# Designing a minibinder against an archaeal group-specific protein

The target is a group-specific protein from Archaea, possibly one domain of it.

Target sequence: MTYLYHRVPEKLHGKILYPLNQLKEHYPKLYNEELSKYKGREHILKDKIPILNCLWGEVLHFSIVNPSNIYSALREAGSKIQGKTKWYKIDPKKLDKNKAVIYSYESKEFTDKDFEKYSIEKLDTYRELPIKAKEYYKFSFHNGKKPLLFQFVPHVLYNSSLNVEDLEIVEIE

Starting binder sequence: NDNDDLNDRILEKLQYVTVDLVTSKLSLDEKVEQMTEAARKYLSNEKYVEEIAKQFEKYLKGQPPKAFKEIIKRAN

The predicted pose of the binder on its target:
């Protein structure tokens, strides 16, 4: 069974994860921190997500790939990352299928072709860290550049908040 | 510095080209040819276009390449 992963915020504020568009209203300070990740790329927040017909800034982002595989690939590529991070481990059956979409993230450019209808059965095909992500990390470190951890990593995009009160939390190294 | 920002953008473009070519089913010669054409889009001096192509070919053959960052820096 393939699980979904979302980083536990360093300051856990209550029981609900909010997409960026809802975060401003509930947690303005955290909103500003999350918004800063889009500095120089703000146009991405207005990208329209096919099938859901919502904006990039209106979805939660869940990694289909276990972050332990991402950390292993980063270390193989030359990262000196250390320490443990905490992740919600999410049963994909918890999501409303009408609000979720699979984003393969195969293309460097935003394209409708990378999106497909949410299907729990299809998640297994995206469980492995893609070769493109591994090559991206390797080439980034070879050139002294810090990579974006989730570039080319398949995700589920979820057009809703998520109650995380009862979710398992795992520490990943 | 304004050149550092330009060089970083060029490097990013060539990184994505690298990822696409390495993972493609093209032949080695086709991959090198397409990297050469990609480098020409951003570098006007053919000496450095040829150096990018040479280092990419080394990378494909499992030989240690020079960093693209340093070649781009010298070109600009």
């Amino acid at each position: 069974m393939t699980y979904l992963y979302h980083r536990v915020p360093e300051k856990l504020h209550g029981k609900i994860l909010y997409p960026l568009n809802q975060l401003k209203e509930h947690y303005p300070k955290l909103y500003n921190e999350e918004l800063s990740k889009y500095k120089g790329r703000e146009h991405i927040l207005k990208d329209k997500i096919p099938i859901l017909n919502c904006l990039w800034g209106e979805v939660l982002h869940f990694s289909i790939v276990n972050p332990s595989n991402i950390y292993s690939a980063l270390r193989e590529a030359g990262s000196k990352i250390q320490g443990k991070t905490k992740w919600y481990k999410i049963d994909p059956k918890k999501l409303d299928k009408n609000k979720a979409v699979i984003y393969s993230y195969e293309s460097k450019e935003f394209t409708d072709k990378d999106f497909e209808k949410y299907s729990i059965e299809k998640l297994d095909t995206y469980r492995e860290l893609p070769i493109k992500a591994k090559e991206y990390y390797k080439f980034s470190f070879h050139n002294g550049k810090k990579p974006l951890l989730f570039q080319f990593v398949p995700h589920v995009l979820y057009n809703s908040s998520l109650n995380v009160e009862d979710l398992e939390i795992v520490e990943i190294e | 510095n304004d050149n550092d920002d330009l060089n970083d953008r060029i490097l990013e473009k060539l990184q994505y080209v690298t990822v696409d070519l390495v993972t493609s089913k093209l032949s080695l010669d086709e991959k090198v040819e397409q990297m050469t054409e990609a480098a020409r889009k951003y570098l006007s001096n053919e000496k450095y276009v040829e150096e990018i192509a040479k280092q990419f070919e080394k990378y494909l053959k499992g030989q240690p390449p020079k960093a693209f960052k340093e070649i781009i820096k010298r070109a600009n």

Nothing here is measured experimentally: all structures and binding effects are computational predictions.

## Binder helices 1 and 4

Would the binder bind better or worse after Q15M+V19I+L28I?

Result: Better, by prediction, and this candidate becomes the parent sequence. In binder helix 1, Met15 gives up the hydrogen bond from Gln15 to target Ser140 and packs against both Ser140 and Phe139. Ile19 keeps valine's contacts with target Lys132, Glu135 and Tyr136, but touches Phe139 instead of Phe152. Position 28, in helix 2, stays off the interface. More nonpolar surface against the target's aromatic rings plausibly helps, though this candidate cannot apportion the credit.

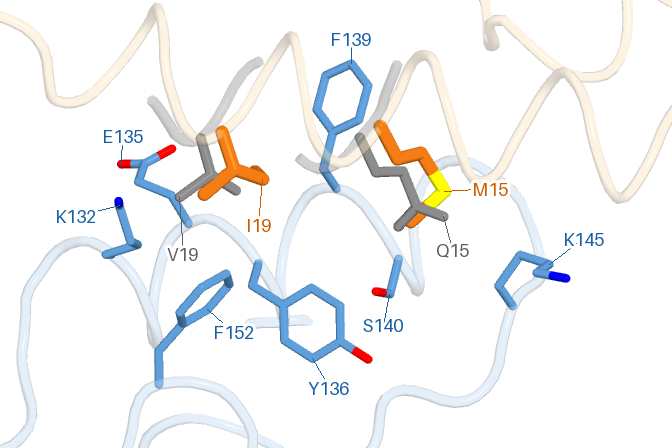
Q15M and V19I, with old side chains gray, new ones orange, and target residues including Tyr136, Phe139 and Ser140 blue. In every panel, a dashed line is a polar contact in that particular model; only those that persist from model to model count as bonds in the text.

Is V22N+K66L+F68Y expected to keep, gain or lose binding?

Result: It is likely to lose a great deal. Binder Val22 rests against target Glu135, which Asn22 only grazes, and Leu66 loses the loop lysine's faint contact with target His142. In helix 4, Tyr68 keeps the backbone hydrogen bond to target Asn143 and packs against Phe139. Added polarity at 22 or 68 may be costly, but the mutations are not separated.

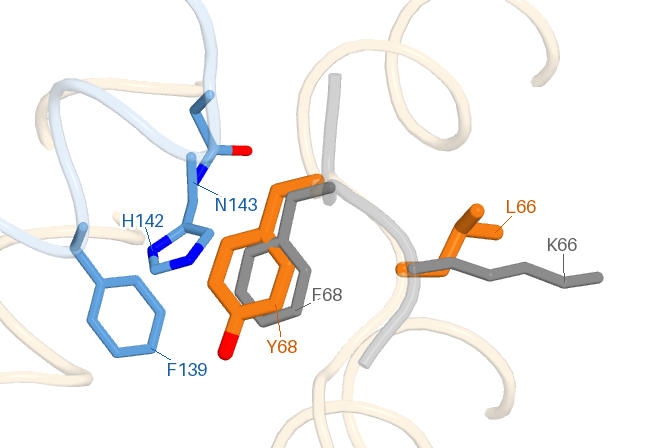
F68Y and K66L beside target Phe139, His142 and Asn143.

Where does M15Q land relative to the parent sequence?

Result: Below it in predicted binding. Binder Gln15 regains its hydrogen bond to target Ser140 and still touches Phe139. This lone reversal shows that methionine contributes, probably because a flexible, nonpolar chain suits the neighbouring ring and costs less to remove from water than an amide.

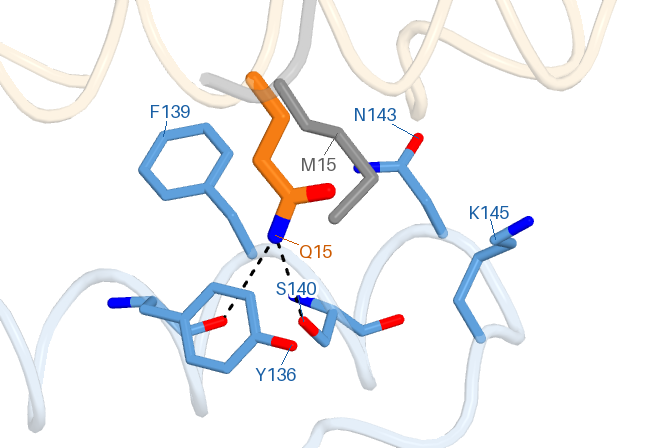
M15Q near target Phe139 and Ser140.

Relative to the parent sequence, is M15H+K66T+K69H a tighter or a looser binder?

Result: Much looser, the prediction says. Binder His15 adds a contact with target Tyr136, His69 adds a hydrogen bond to the backbone of target Asn143, and Thr66 brushes His142 as lysine does. Binder Asp8 also gains a salt bridge to target Lys145. These contacts do not explain the drop, although losing Met15 may contribute.

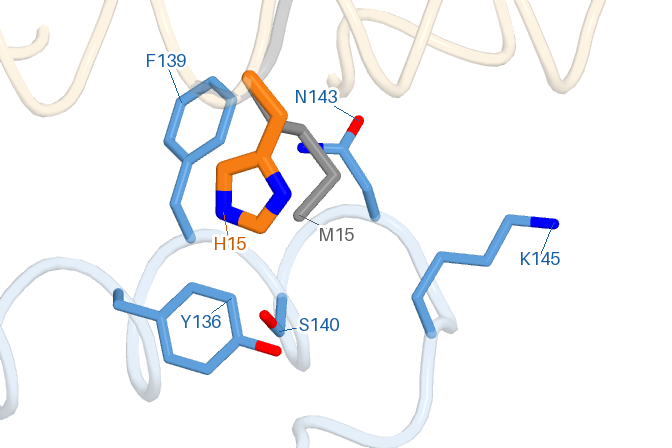
M15H among target Tyr136, Phe139 and Ser140.

What is the binding outcome of I19P+T23I+F68N?

Result: Severely impaired binding is predicted, with no reliable placement on the target. In the parent sequence, binder Ile19 sits among target Lys132, Glu135, Tyr136 and Phe139, Thr23 touches Lys132, and Phe68 bonds to Asn143 through its backbone. Proline could disrupt helix 1, and asparagine removes a large nonpolar ring, so there is more than one suspect.

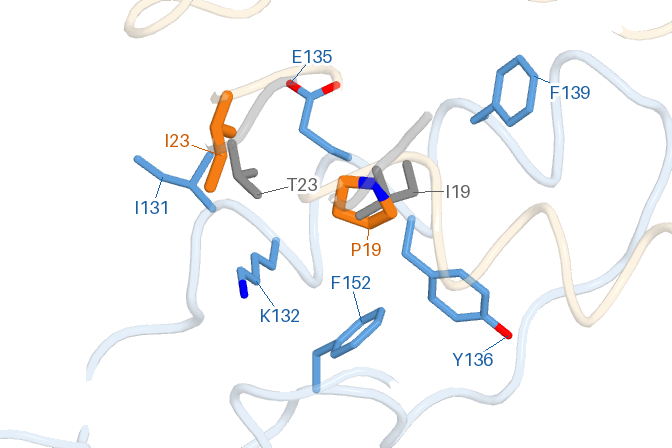
I19P and T23I with target Lys132, Glu135, Tyr136 and Phe139.

## Binder helix 3 and the interface rim

Does Y59R make the binder bind better or worse?

Result: Better in the model, and Arg59 joins the parent sequence. Binder Tyr59, in helix 3, hydrogen-bonds to target Glu135 and leans on Phe139, whereas arginine hydrogen-bonds to His142. Binder Asp8 gains a salt bridge to target Lys145 and Leu11 reaches Phe139. Met15 shifts from target Ser140 to Tyr136, which binder Tyr16 leaves. A long, positive side chain seems to suit this polar rim near Glu135, though the readjustment of helix 1 may also matter.

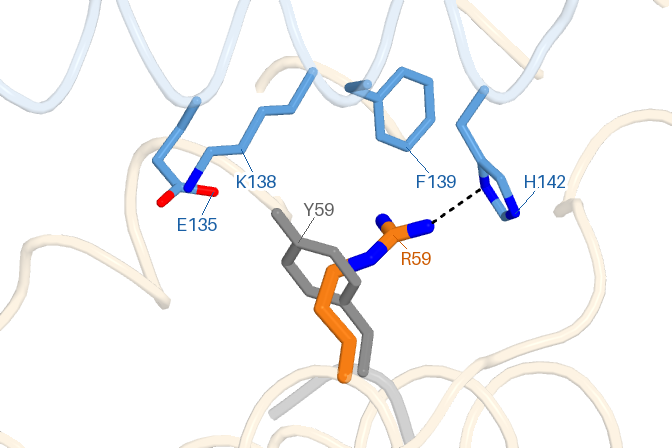
Y59R beside target Glu135, Phe139 and His142.

Should F56V keep, gain or lose binding?

Result: It is likely to lose binding. Neither residue at binder position 56 touches the target consistently, yet contacts shift: binder Asp8 loses target Lys145, Leu11 loses Phe139, and Met15 returns from Tyr136 to Ser140. Binder Tyr16 and Ile19 pick up Tyr136 and Phe139, respectively. The effect is presumably indirect, through how helix 3 supports helix 1 in this sequence.

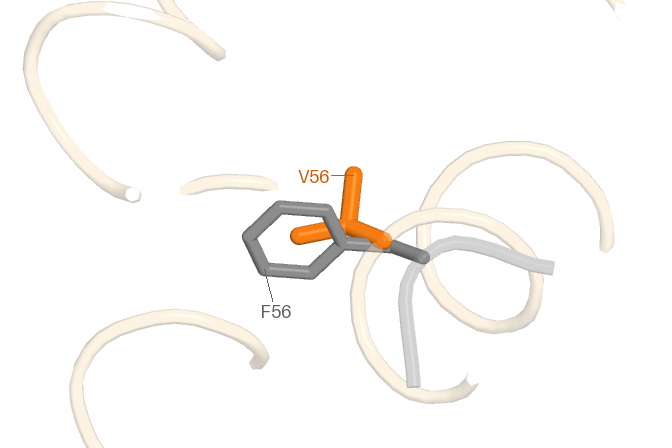
F56V, with no target residue close enough to be drawn.

Where does K69Y stand against the parent sequence?

Result: On par in predicted binding, and it is not carried forward. Binder Tyr69 replaces a positive charge near target Lys145 with packing and a hydrogen bond, while keeping the backbone bond to Asn143. Binder Arg59 swaps target His142 for a salt bridge to Glu135, and Thr23 loses Lys132. Gains and losses may cancel, or the backbone may matter most at 69.

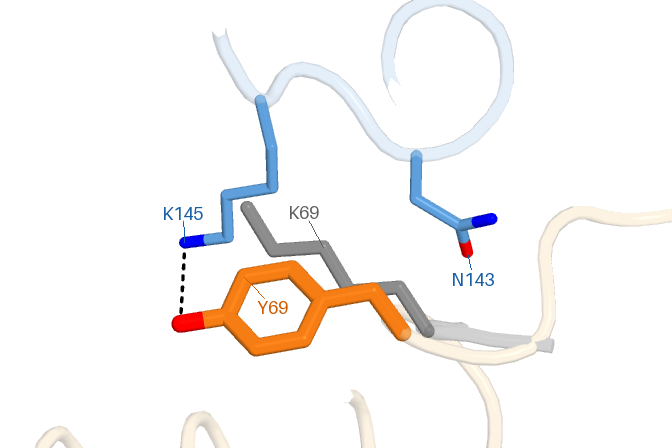
K69Y next to target Asn143 and Lys145.

## Along binder helix 1

Is Y16Q+T18W+F68H a tighter or a looser binder than the parent sequence?

Result: Far looser by prediction, and the model cannot settle on a bound arrangement. In the parent sequence, binder Tyr16 lies against target Lys108 and Phe152, while Thr18 and Phe68 both meet Phe139. Losing the tyrosine ring, crowding position 18 with tryptophan or making position 68 more polar could each be responsible.

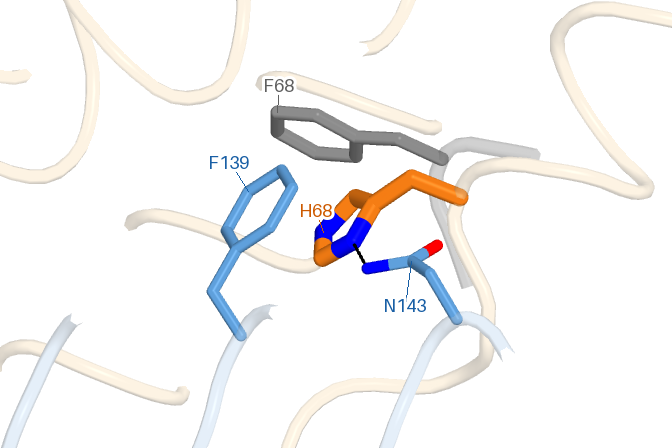
F68H with target Phe139 and Asn143.

How does binding fare with L6D+I19V+R59Y?

Result: It is predicted to be impaired. Binder position 6 stays away from the target. Val19 lacks isoleucine's contact with target Phe152, and Tyr59 trades the bond to His142 for contacts with Glu135 and Phe139. Binder Leu11 and Ala67 lose Phe139 and His142, respectively, while Tyr16 gains Tyr136 and Gln151. The decline fits the earlier advantage of arginine, though the other mutations may add to it.

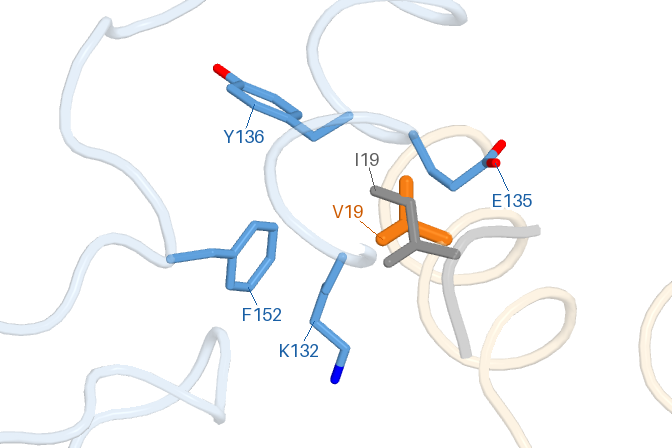
I19V among target Lys132, Glu135, Tyr136 and Phe152.

Would binding be better or worse after L6K?

Result: Neither; it is expected to be similar, so the parent sequence keeps Leu6. Neither side chain holds a contact with the target, which probably explains the tolerance. Binder Lys13 comes near the like-charged target Lys108 without an evident cost.

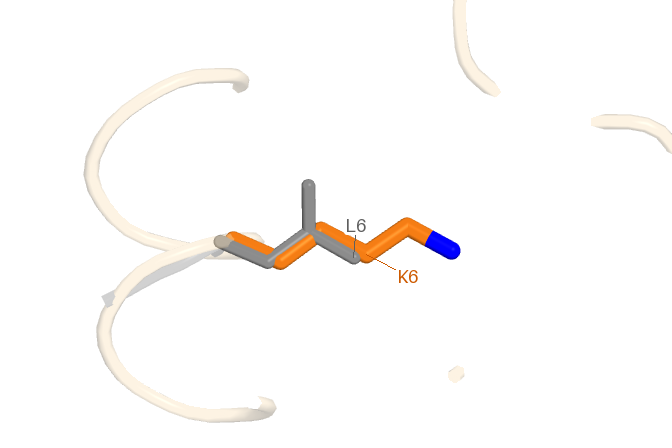
L6K, with no target residue within drawing distance.

Is N7D expected to keep, gain or lose binding?

Result: It is likely to keep it, and the parent sequence stays unchanged. Binder position 7 lies early in helix 1 and has no lasting target contact as either residue, so the added negative charge apparently finds no partner there.

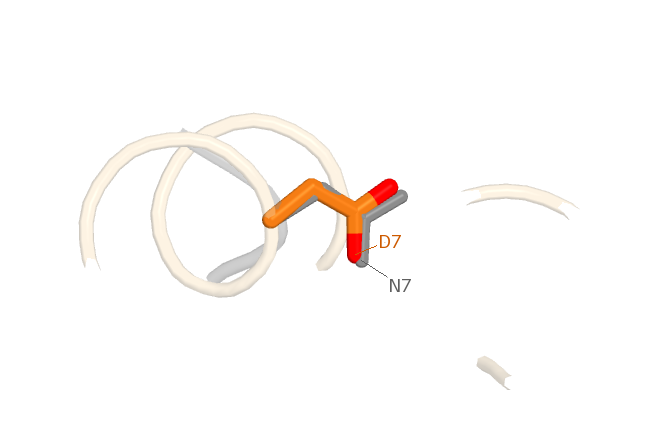
N7D, with no target residue near enough to show.

Where does N7D+T18A+F56V land relative to the parent sequence?

Result: Above it in predicted binding, and all three mutations are carried forward. Binder positions 7 and 56 remain out of contact, while Ala18 touches target Phe139 as threonine does. Binder Ile19 moves from target Phe152 to Phe139, Met15 moves from Tyr136 to Asn143, Tyr16 gains Tyr136, and Leu11 loses Phe139.

Alone, N7D is neutral and F56V unfavorable, which points to T18A or to the combination. Small, helix-favoring alanine may let helix 1 settle better against Phe139, but it is never tested by itself.

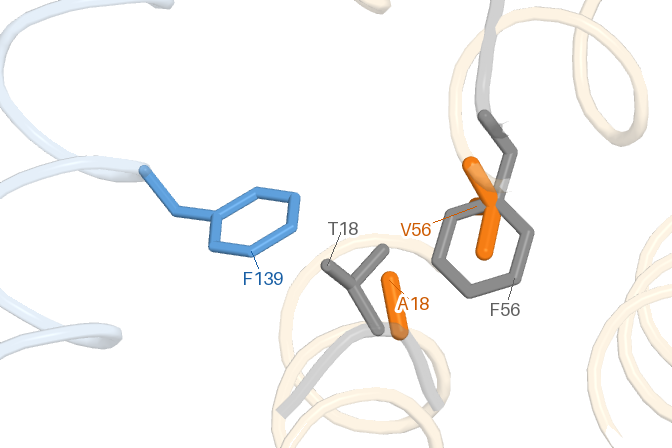
T18A and F56V with target Phe139.

## Binder helix 3 and target Glu135

Compared with the parent sequence, is E50K+A53I+R59Y tighter or looser?

Result: Looser, as modelled. In the current parent sequence, binder Arg59 forms a salt bridge with target Glu135 and packs against Phe139. Tyrosine touches both but offers only a neutral hydrogen bond, and binder Val22 loses both residues. Positions 50 and 53 do not engage the target. The lost charge pair is a plausible cause, although indirect effects of the other mutations cannot be excluded.

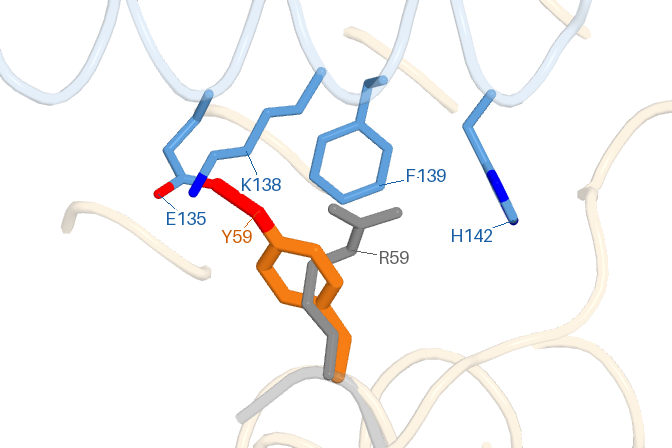
R59Y near target Glu135 and Phe139.

What happens to binding with I19V+V56F+R59Y?

Result: The prediction is impaired binding. Binder Val19 keeps isoleucine's partners, Phe56 reaches target Phe139, and Tyr59 again replaces the Glu135 salt bridge with a hydrogen bond. Binder Tyr16 gains target Gln151, while Thr23 loses Glu135. Every return to Tyr59 accompanies a decline, consistent with a preference for arginine, but this candidate does not isolate it.

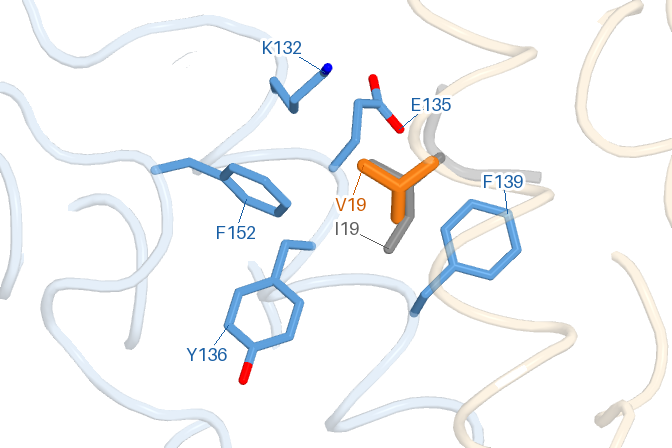
I19V against target Lys132, Glu135, Tyr136 and Phe139.

## The binder loop and helix 4

Would the binder bind better or worse after F68W?

Result: Far worse, according to the prediction. Binder Trp68 keeps the contact with target Phe139 and the backbone bond to Asn143. It also packs against Asn143, which binder Met15 no longer touches. As the only mutation, it shows how selective this position is: the larger ring may crowd the site or disturb the binder's own packing.

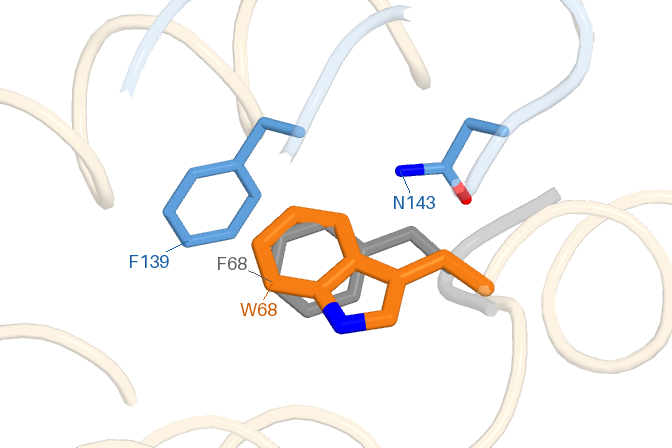
F68W beside target Phe139 and Asn143.

Is D20P+P65A+F68M likely to keep, gain or lose binding?

Result: It is likely to lose heavily, and no dependable complex emerges. In the parent sequence, binder Asp20 pairs with target Lys132, Pro65 rests on His142 and bonds to it through the backbone, and Phe68 meets Phe139. Proline at 20 removes a charge and could kink helix 1, Ala65 may loosen the loop, and methionine lacks the flat ring. Their separate effects are unknown.

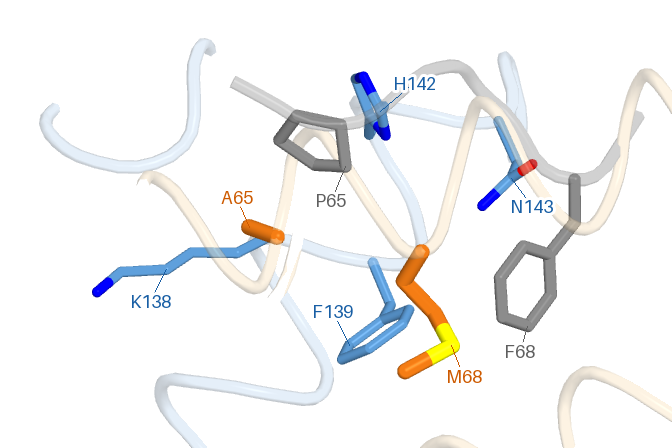
F68M and P65A, with the candidate laid onto the parent sequence's pose, near target Phe139, His142 and Asn143.

## What the target wants from a binder

The best design is the parent sequence formed by N7D+T18A+F56V, which carries N7D+Q15M+T18A+V19I+L28I+F56V+Y59R relative to the start. It is predicted to bind far better than the starting binder, with a confidently modelled interface.

Final binder sequence: NDNDDLDDRILEKLMYVAIDLVTSKLSIDEKVEQMTEAARKYLSNEKYVEEIAKQVEKRLKGQPPKAFKEIIKRAN

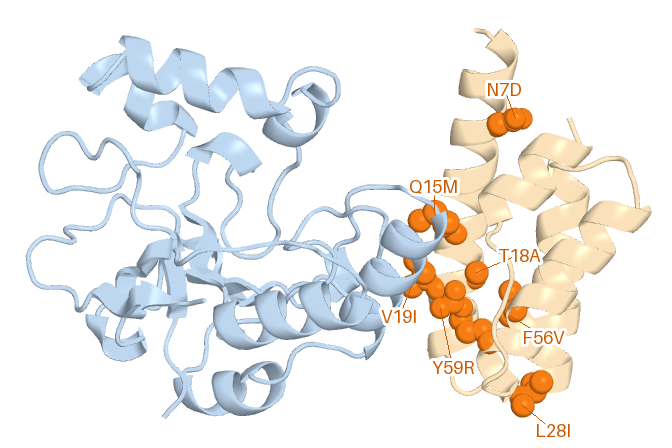
The final complex, with the target pale blue, the binder pale orange and side chains that differ from the start as orange spheres.

The predictions favor surrounding target Phe139 with nonpolar side chains: binder Met15, Ala18, Ile19, Val22 and Phe68. Single mutations support methionine over glutamine at 15 and phenylalanine over tryptophan at 68, and every candidate that replaces Phe68 fares far worse. Ala18 and Ile19 have support only in combinations. Binder Leu11, Tyr16 and Thr23 extend the packing toward target Lys145, Phe152 and Ile131, respectively.

Around this patch, the models favor complementary charges. Arginine at binder position 59, facing target Glu135, has the clearest evidence, while Asp8 and Asp20 pair with target Lys145 and Lys132. The binder's loop and helix 4 hold target His142 and Asn143 through backbone hydrogen bonds from Pro65, Phe68 and Lys69.

Positions 6, 7 and 69 tolerate the single mutations tried, whereas position 56 depends on its context. The predictions argue against replacing Phe68 or returning to Gln15 or Tyr59 and, less conclusively, against proline within helix 1 or great bulk at 18. An extra contact or hydrogen bond is not by itself a sign of better predicted binding.